Side-chain changes in a minibinder against an Oxynema PspA/IM30 family protein

A lone tryptophan stands out in this site, a mostly helical surface rich in leucine, isoleucine and valine. The target is a PspA/IM30 family protein from Oxynema, possibly just one domain of it, and the binder was an 88-residue helical minibinder. All structures and binding outcomes here were computed, and none was measured experimentally.

Target sequence: MGLGDRISRLVRSNLNDWQNQKTDPQTEVDATLAELQSSVNRALEARRQLEGDLQEARGRGDRLQQAAKRALQQGDEPEARRILLEKRTYTQQAIALQTQLDRLAPTVERLQQQLARLEYQRSILHGSATAAQMDLTLEELKNNVAQIDAELEWLRSQL

Starting binder: SMSPFELLIAQIIVLAIVISLATGGDTEDIKEAVEALEELLSSSDSPAAKEMLRMLEKAEKSIDFFKDIEKVQDKQERILNREVRKSQ

Backbone model:
Amino acid sequence: MGLGDRISRLVRSNLNDWQNQKTDPQTEVDATLAELQSSVNRALEARRQLEGDLQEARGRGDRLQQAAKRALQQGDEPEARRILLEKRTYTQQAIALQTQLDRLAPTVERLQQQLARLEYQRSILHGSATAAQMDLTLEELKNNVAQIDAELEWLRSQL
Amino acid sequence: SMSPFELLIAQIIVLAIVISLATGGDTEDIKEAVEALEELLSSSDSPAAKEMLRMLEKAEKSIDFFKDIEKVQDKQERILNREVRKSQ
Repeated sequence: MGLGDRISRLVRSNLNDWQNQKTDPQTEVDATLAELQSSVNRALEARRQLEGDLQEARGRGDRLQQAAKRALQQGDEPEARRILLEKRTYTQQAIALQTQLDRLAPTVERLQQQLARLEYQRSILHGSATAAQMDLTLEELKNNVAQIDAELEWLRSQL
Repeated sequence: SMSPFELLIAQIIVLAIVISLATGGDTEDIKEAVEALEELLSSSDSPAAKEMLRMLEKAEKSIDFFKDIEKVQDKQERILNREVRKSQ
């Protein structure tokens, strides 16, 4: 089930609540938050893969650096040059991977934080909230709107 | 005015769009739901509903714009992957 299908059901269930209260929109909210968490978890996995790939590329570069040093100590400059040319490939790969990771890691962390905030707001609204607690919750939700708007503007600026 | 629960739902939808854009997901499926939510918010005079409507309109434009940029980035990524594979 895709996020689009989840969101469509959430909107339809909420329309029924606002008009005739025939559906359980809280179940659809929970299902949607779970699907969002699944999507963030896939991004966290992609982050872990990039971190592993980066460490592998750096490790290969380090091993080639040591091999080139040994070739120079043996007086074999043509071999050392060949090894350093191969090392340059992994150095460029590591730079590209670091660039991808520098963009991905903060974005995924921010998304996880926003999702956790919405899950917390959901738990407060589900409980026995007083009018004062609901007023404080509403103010936090309005602040979250501003933060989400900033995330959209940030994503747009990265394109 | 919008209840806190309705505001929560609108925020979840906006975050879903942001997550879809950030993870390279397909946002086509949520466009129908966004249009329905915009219709509902348009019937409300509350400042919160107007703010959410503005954010949803921006998200719709971002979906279309981001999909075009995503295609360019996918092409660039495929080119990079071919160059890395060739150098191995």

In the starting model, the binder's first helix made most of the contacts, including one with that tryptophan, target Trp18. Its second helix lay against the target's N-terminal helix, and its third against the C-terminal stretch. Every change below was made to the binder, each variant being built on and compared with the working design, the best one up to that point.

For the Glu6Met, Val18Ser and Gln76Arg variant, binding to the target probably improved greatly. Met6 lay against target Trp18 as the glutamate had, plausibly a better match for an aromatic ring. Val18 had packed on target Leu111 and Leu152, whereas the smaller Ser18 only grazed Leu111, Gln114 and Ile148. Position 76, previously without a steady partner, reached target Leu159. The pose also shifted, moving binder Leu7 from target Leu141 to Met134 and Thr137, so no single change could be credited. This became the working design.

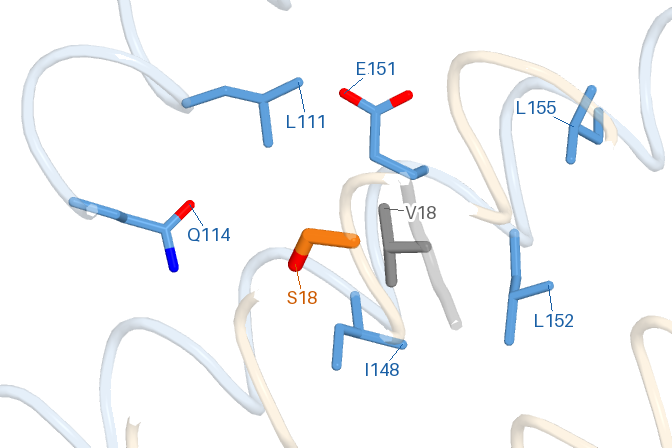
Val18Ser near target Leu111, Gln114 and Ile148, with the old side chain gray, the new one orange and target residues blue. Only one of the repeated predictions is pictured each time, with dashes for its possible hydrogen bonds; the discussion ignores those that don't recur across predictions.

Binding after Leu7Asn, Leu8Gln and Met55Lys was predicted to be far worse than that of the working design, and no reliable pose emerged. Binder Leu7 had rested on target Met134, Thr137 and Leu138, Leu8 on Arg122, and Met55 on Leu141 and Lys142. Making all three polar presumably removed too much nonpolar surface.

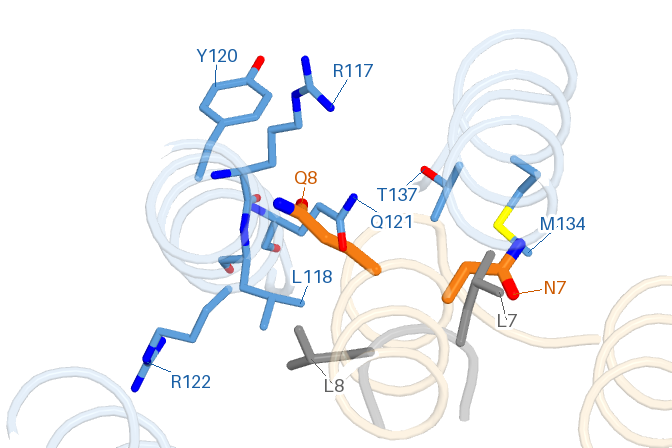
Leu8Gln and Leu7Asn overlaid on the earlier pose, near target Arg122, Met134 and Thr137.

The interaction made by the Gln11Pro variant lost a great deal of predicted strength. Binder Gln11 had packed on target Leu118 and Leu141 while hydrogen bonding to Asn144 and the Thr137 backbone. Of these, proline kept only the Leu141 contact. It cannot donate a hydrogen bond and tends to distort a helix, and either could explain the loss.

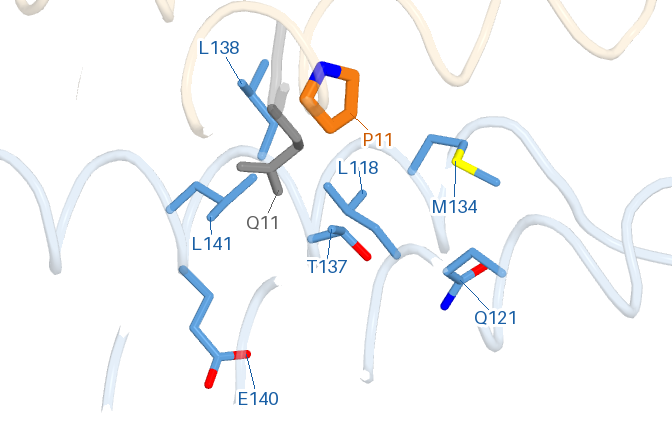
Gln11Pro near target Leu118, Thr137 and Leu141.

Due to Leu21Arg, Phe65Val and Phe66Leu, the modelled interaction was undermined. Position 21, on the first helix, traded packing on target Leu152 for a salt bridge with Glu151. On the third helix, the smaller replacements still touched target Leu152, but position 65 lost Arg156 and position 66 lost Leu155. The salt bridge apparently did not pay for the lost packing.

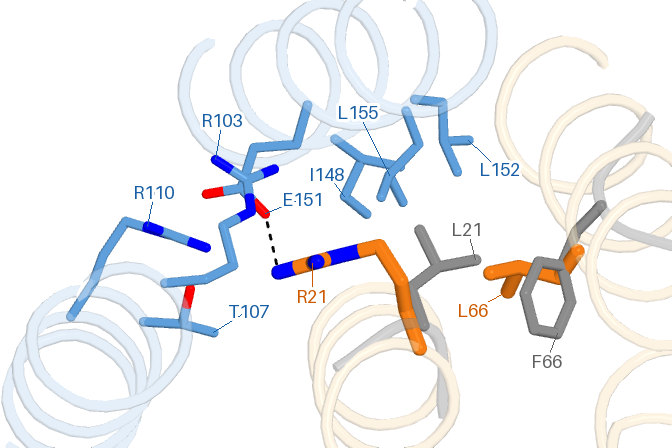
Leu21Arg and Phe66Leu near target Glu151, Leu152 and Leu155.

Next came Gln11Leu, Leu15Tyr and Arg76Phe. Predicted binding was sharply diminished, and the pose moved. Leu11 lacked the glutamine's hydrogen bonds and only brushed target Leu118 and Gln121. Binder Leu15 had nestled among target Leu36, Leu111, Gln114, Leu115 and Leu118, of which tyrosine retained just Gln114 and Leu118. Phe76 did not hold on to target Leu159.

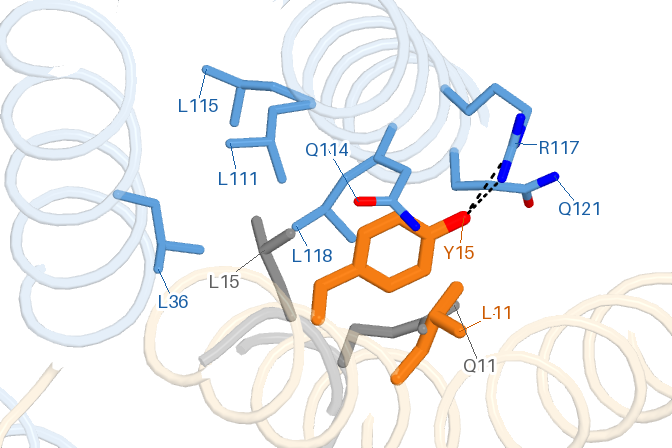
Leu15Tyr and Gln11Leu near target Gln114, Leu118 and Gln121.

For the Leu8Tyr, Ala16Val and Ala22Asp variant, binding probably deteriorated badly, with no dependable pose. On the first helix, Leu8 had touched target Arg122, Ala16 had sat against Leu3, and Ala22 had skimmed Thr107 and Leu111. Added bulk or a charge beside a leucine might have been responsible.

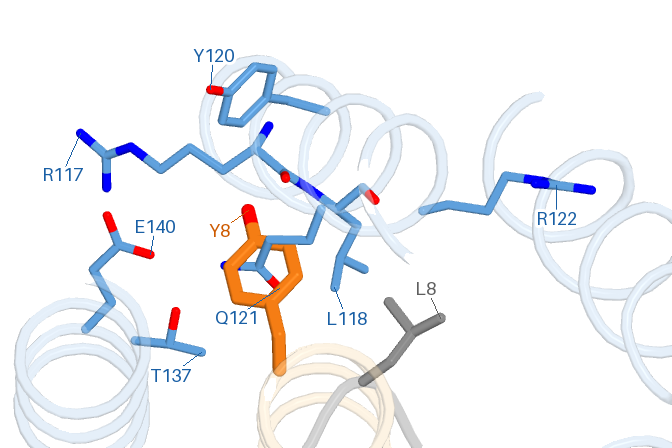
Leu8Tyr overlaid on the earlier pose, near target Leu118, Gln121 and Arg122.

Binding after Leu8Met, Ile19Trp and Ala33Thr was computed to be much worse, and the binder could not be placed with confidence. Besides altering the contact with target Arg122, this enlarged Ile19, which had fitted against target Ser39, Val40 and Leu111, and the second helix's Ala33, which had faced target Ile7 and Ser8. Crowding was a plausible cause.

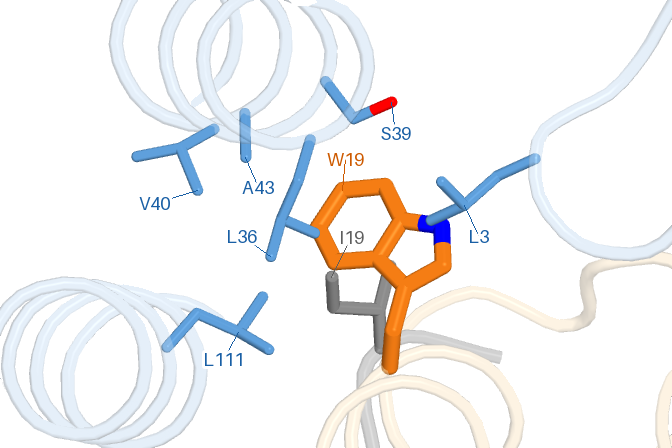
Ile19Trp near target Ser39, Val40 and Leu111.

The interaction made by the Ile12Phe, Ile30Gln and Ala36Leu variant was predicted to weaken greatly, leaving the pose uncertain. Binder Ile12 had been surrounded by target Ile7, Leu33, Leu36 and Leu118. On the second helix, Ile30 had lightly touched target Gly4, and Ala36 had met Val11. A rigid ring or a longer leucine may not have fitted.

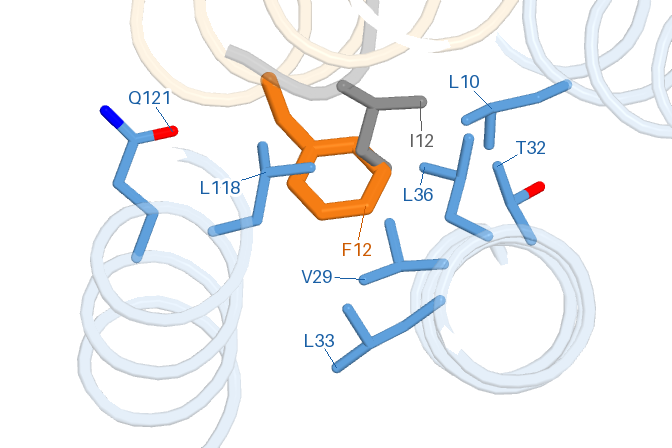
Ile12Phe near target Leu33, Leu36 and Leu118.

Due to Leu15Glu, Ala33Leu and Leu37Ala, the modelled interaction was severely undermined, and no convincing pose remained. Glutamate would bring a charge into the target's leucine cluster. The other changes added bulk facing target Ile7 and Ser8 and trimmed a side chain that had covered target Val11. Any of them could have contributed.

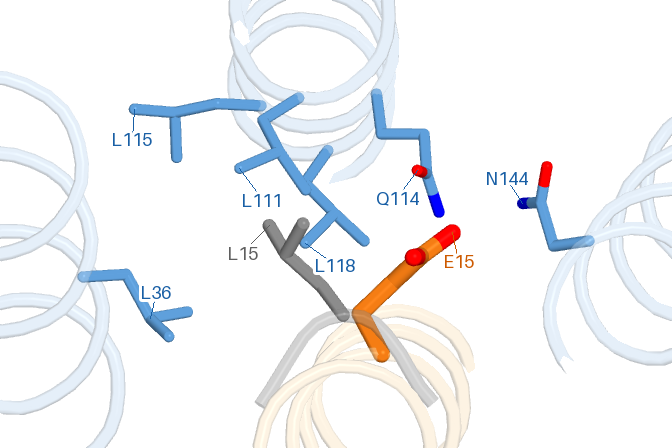
Leu15Glu overlaid on the earlier pose, near target Leu36, Leu111, Leu115 and Leu118.

Leu7Lys was examined alone. It cut predicted binding drastically and left no trustworthy pose. Together with the earlier asparagine variant, this suggested that the patch formed by target Met134, Thr137 and Leu138 needed a nonpolar partner.

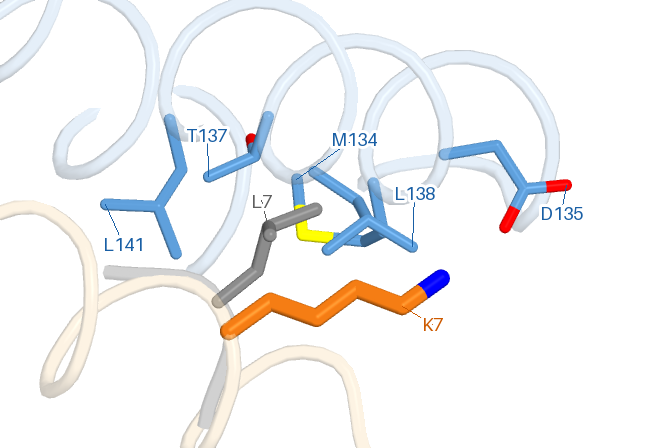
Leu7Lys near target Met134, Thr137 and Leu138.

For the Leu15Arg variant, binding probably deteriorated greatly, again without a reliable pose. This isolated position 15. The pocket lined by target Leu36, Leu111, Leu115 and Leu118 seemed to suit a compact hydrocarbon side chain far better than a long, charged one.

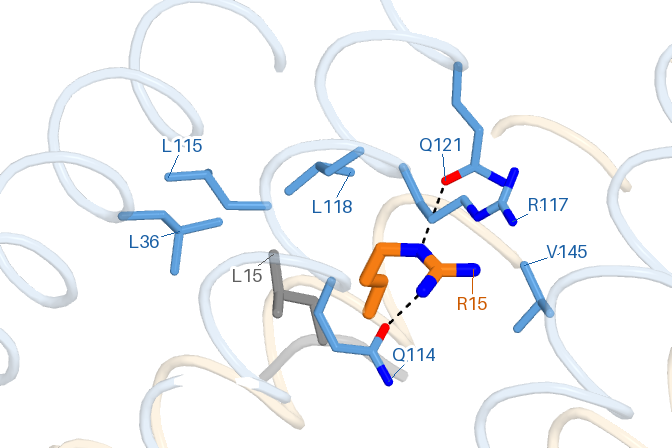
Leu15Arg near target Leu36, Gln114, Leu115 and Leu118.

Binding after Leu8Met, Leu15Ile and Asp29Leu was predicted to be far worse, and the pose was unresolved. The first two changes kept nonpolar character against target Arg122 and the leucine cluster, while the third removed a like charge beside target Asp5 at the second helix. The old contacts offered no clear explanation, although side-chain shape may have mattered.

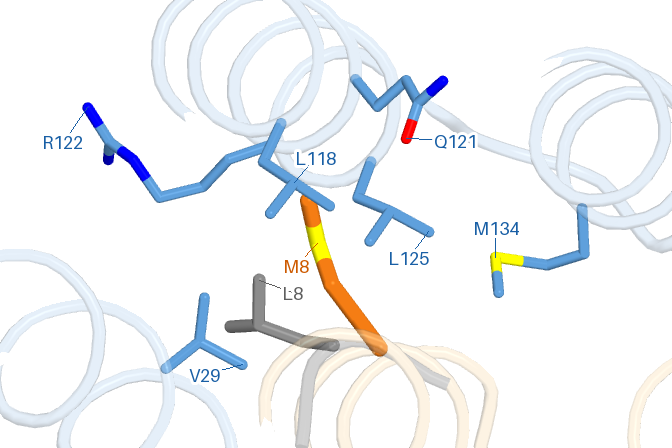
Leu8Met near target Gln121, Arg122 and Leu125.

The interaction made by the Met6Lys, Leu15Phe and Arg76Leu variant lost predicted strength. Phe15 kept all the leucine's partners and added target Val40, but Lys6 let go of target Trp18 and Leu76 of target Leu159. The pose shifted, and binder Leu7 lost target Met134 and Thr137. The ring thus found room, but the interface thinned elsewhere.

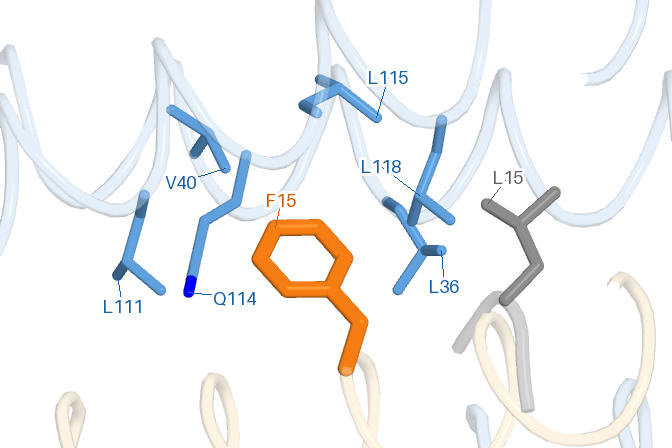
Leu15Phe near target Leu36, Val40 and Leu111, with the old binder overlaid on the new pose.

Due to Gln11His, Ile12Val and Gln73Lys, the computed interaction was heavily undermined, with no credible pose. Histidine may not have reproduced the hydrogen bonds to target Thr137 and Asn144, and valine would fill less of the space by target Leu33 and Leu36. Gln73, on the third helix, had only skimmed target Leu159.

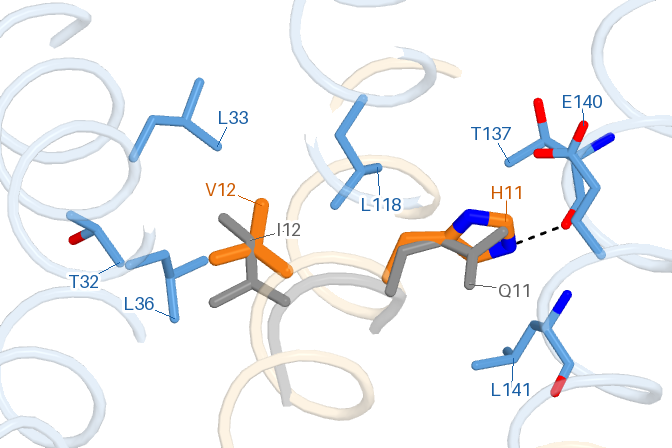
Gln11His and Ile12Val near target Leu33, Leu36, Thr137 and Leu141.

Leu8Tyr, Gln11Thr and Asp29Gln were examined together. Predicted binding fell steeply, and the binder's placement was uncertain. Threonine was perhaps too short to reach the glutamine's hydrogen-bond partners. However, the ring introduced by target Arg122 and the charge removed by target Asp5 prevented singling it out.

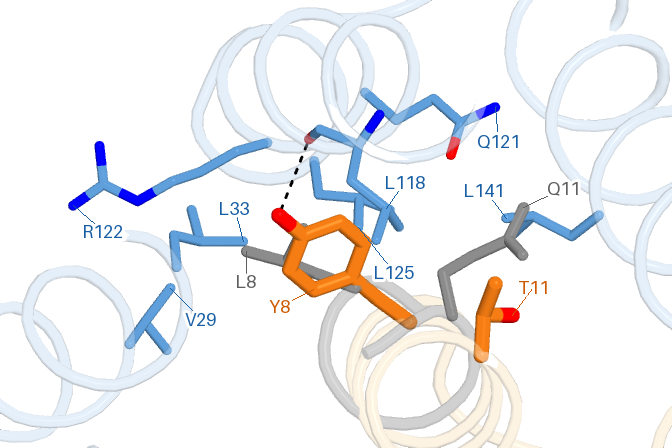
Leu8Tyr and Gln11Thr near target Leu118, Arg122 and Leu141.

For the Ile12Met variant, binding probably improved. Methionine kept the contacts with target Ile7, Leu33, Leu36 and Leu118 and added Thr32, perhaps because its flexible chain could follow the pocket. Target Leu118 now met binder Leu8 instead of Leu15, and binder Asp29 gained a hydrogen bond to the target's Gly4 backbone. The change was carried forward.

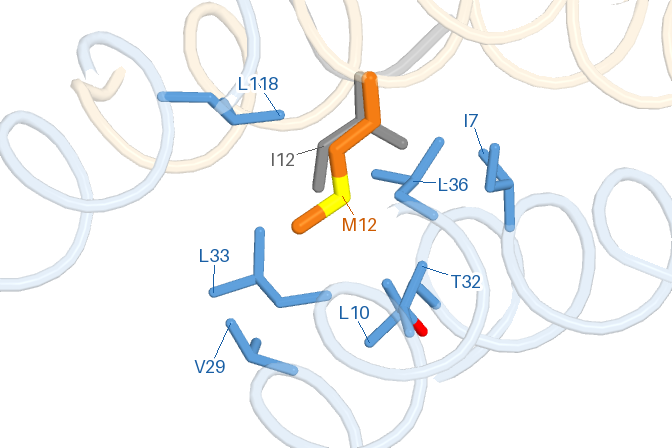
Ile12Met near target Ile7, Thr32, Leu33, Leu36 and Leu118.

Binding after Phe5Gly, Met12Ile and Asp68Glu was predicted to be better than that of the working design. Binder Phe5 had packed on target Trp18 and Val29, while glycine only brushed Trp18 and Asp24. The restored Ile12 kept target Leu33 and Leu118 but exchanged Ile7, Thr32 and Leu36 for Leu10 and Val29. Position 68 had no steady target contact before or after. Elsewhere, binder Pro4 reached target His126, Ile9 reached Asn14, and Gln11 hydrogen bonded to Gln121. Removing the ring may have let the helix settle differently, which could explain why isoleucine now served well, but no variant isolated this. All three changes were kept.

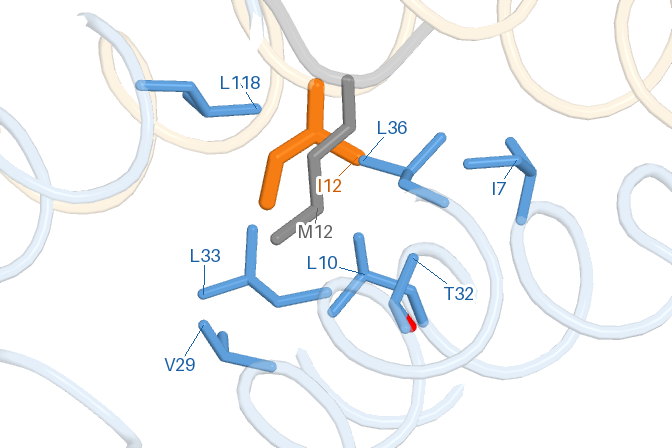
Met12Ile near target Leu10, Val29, Leu33 and Leu118.

The interaction made by the Asp29Asn variant kept about the same predicted strength. Asparagine still touched target Gly4 and replaced the like-charge pairing with target Asp5 by a hydrogen bond. That repulsion apparently cost little, and the change was not adopted.

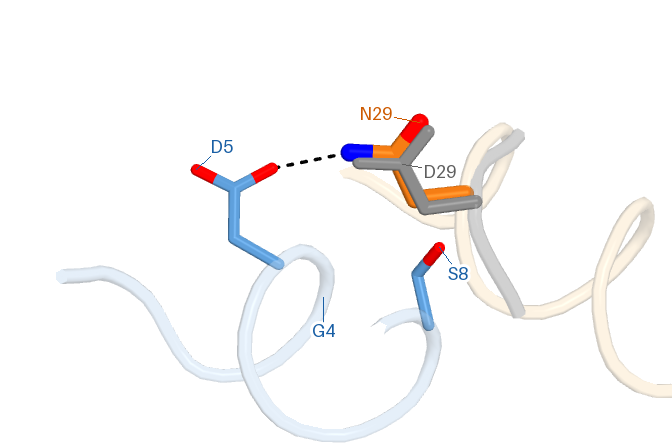
Asp29Asn near target Gly4, Asp5 and Ser8.

The best design overall therefore carried Phe5Gly, Glu6Met, Val18Ser, Asp68Glu and Gln76Arg. It had a confidently modelled interface and was predicted to bind far better than the starting binder.

Final binder: SMSPGMLLIAQIIVLAISISLATGGDTEDIKEAVEALEELLSSSDSPAAKEMLRMLEKAEKSIDFFKEIEKVQDKRERILNREVRKSQ

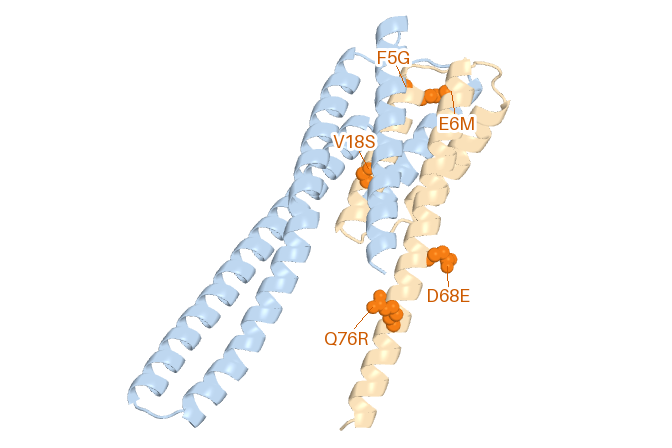
The final complex, with the target pale blue, the binder pale orange and side chains that differ from the start as orange spheres.

The predictions favored an interface carried by the binder's first helix. The clearest preferences, each backed by a single change, were for nonpolar Leu7 against target Met134, Thr137 and Leu138, for Gln11 hydrogen bonding to the target's Thr137 backbone and a nearby amide, and for Leu15 in the target's leucine cluster. Position 12 suited isoleucine or methionine against target Leu33 and Leu118, depending on the surrounding sequence.

On weaker evidence from combined changes, the predictions favored binder Met6 against target Trp18, Leu8 against Arg122, Ile19 against Val40 and Leu111, and Leu21, Phe65 and Phe66 around Leu152. Small residues were accepted at binder positions 5 and 18, and neutralizing position 29 brought no clear gain. The models argued against charge at positions 7 and 15, proline at 11 and, less certainly, extra bulk at the binder's closely packed Ala16, Ile19, Ala33 and Ala36.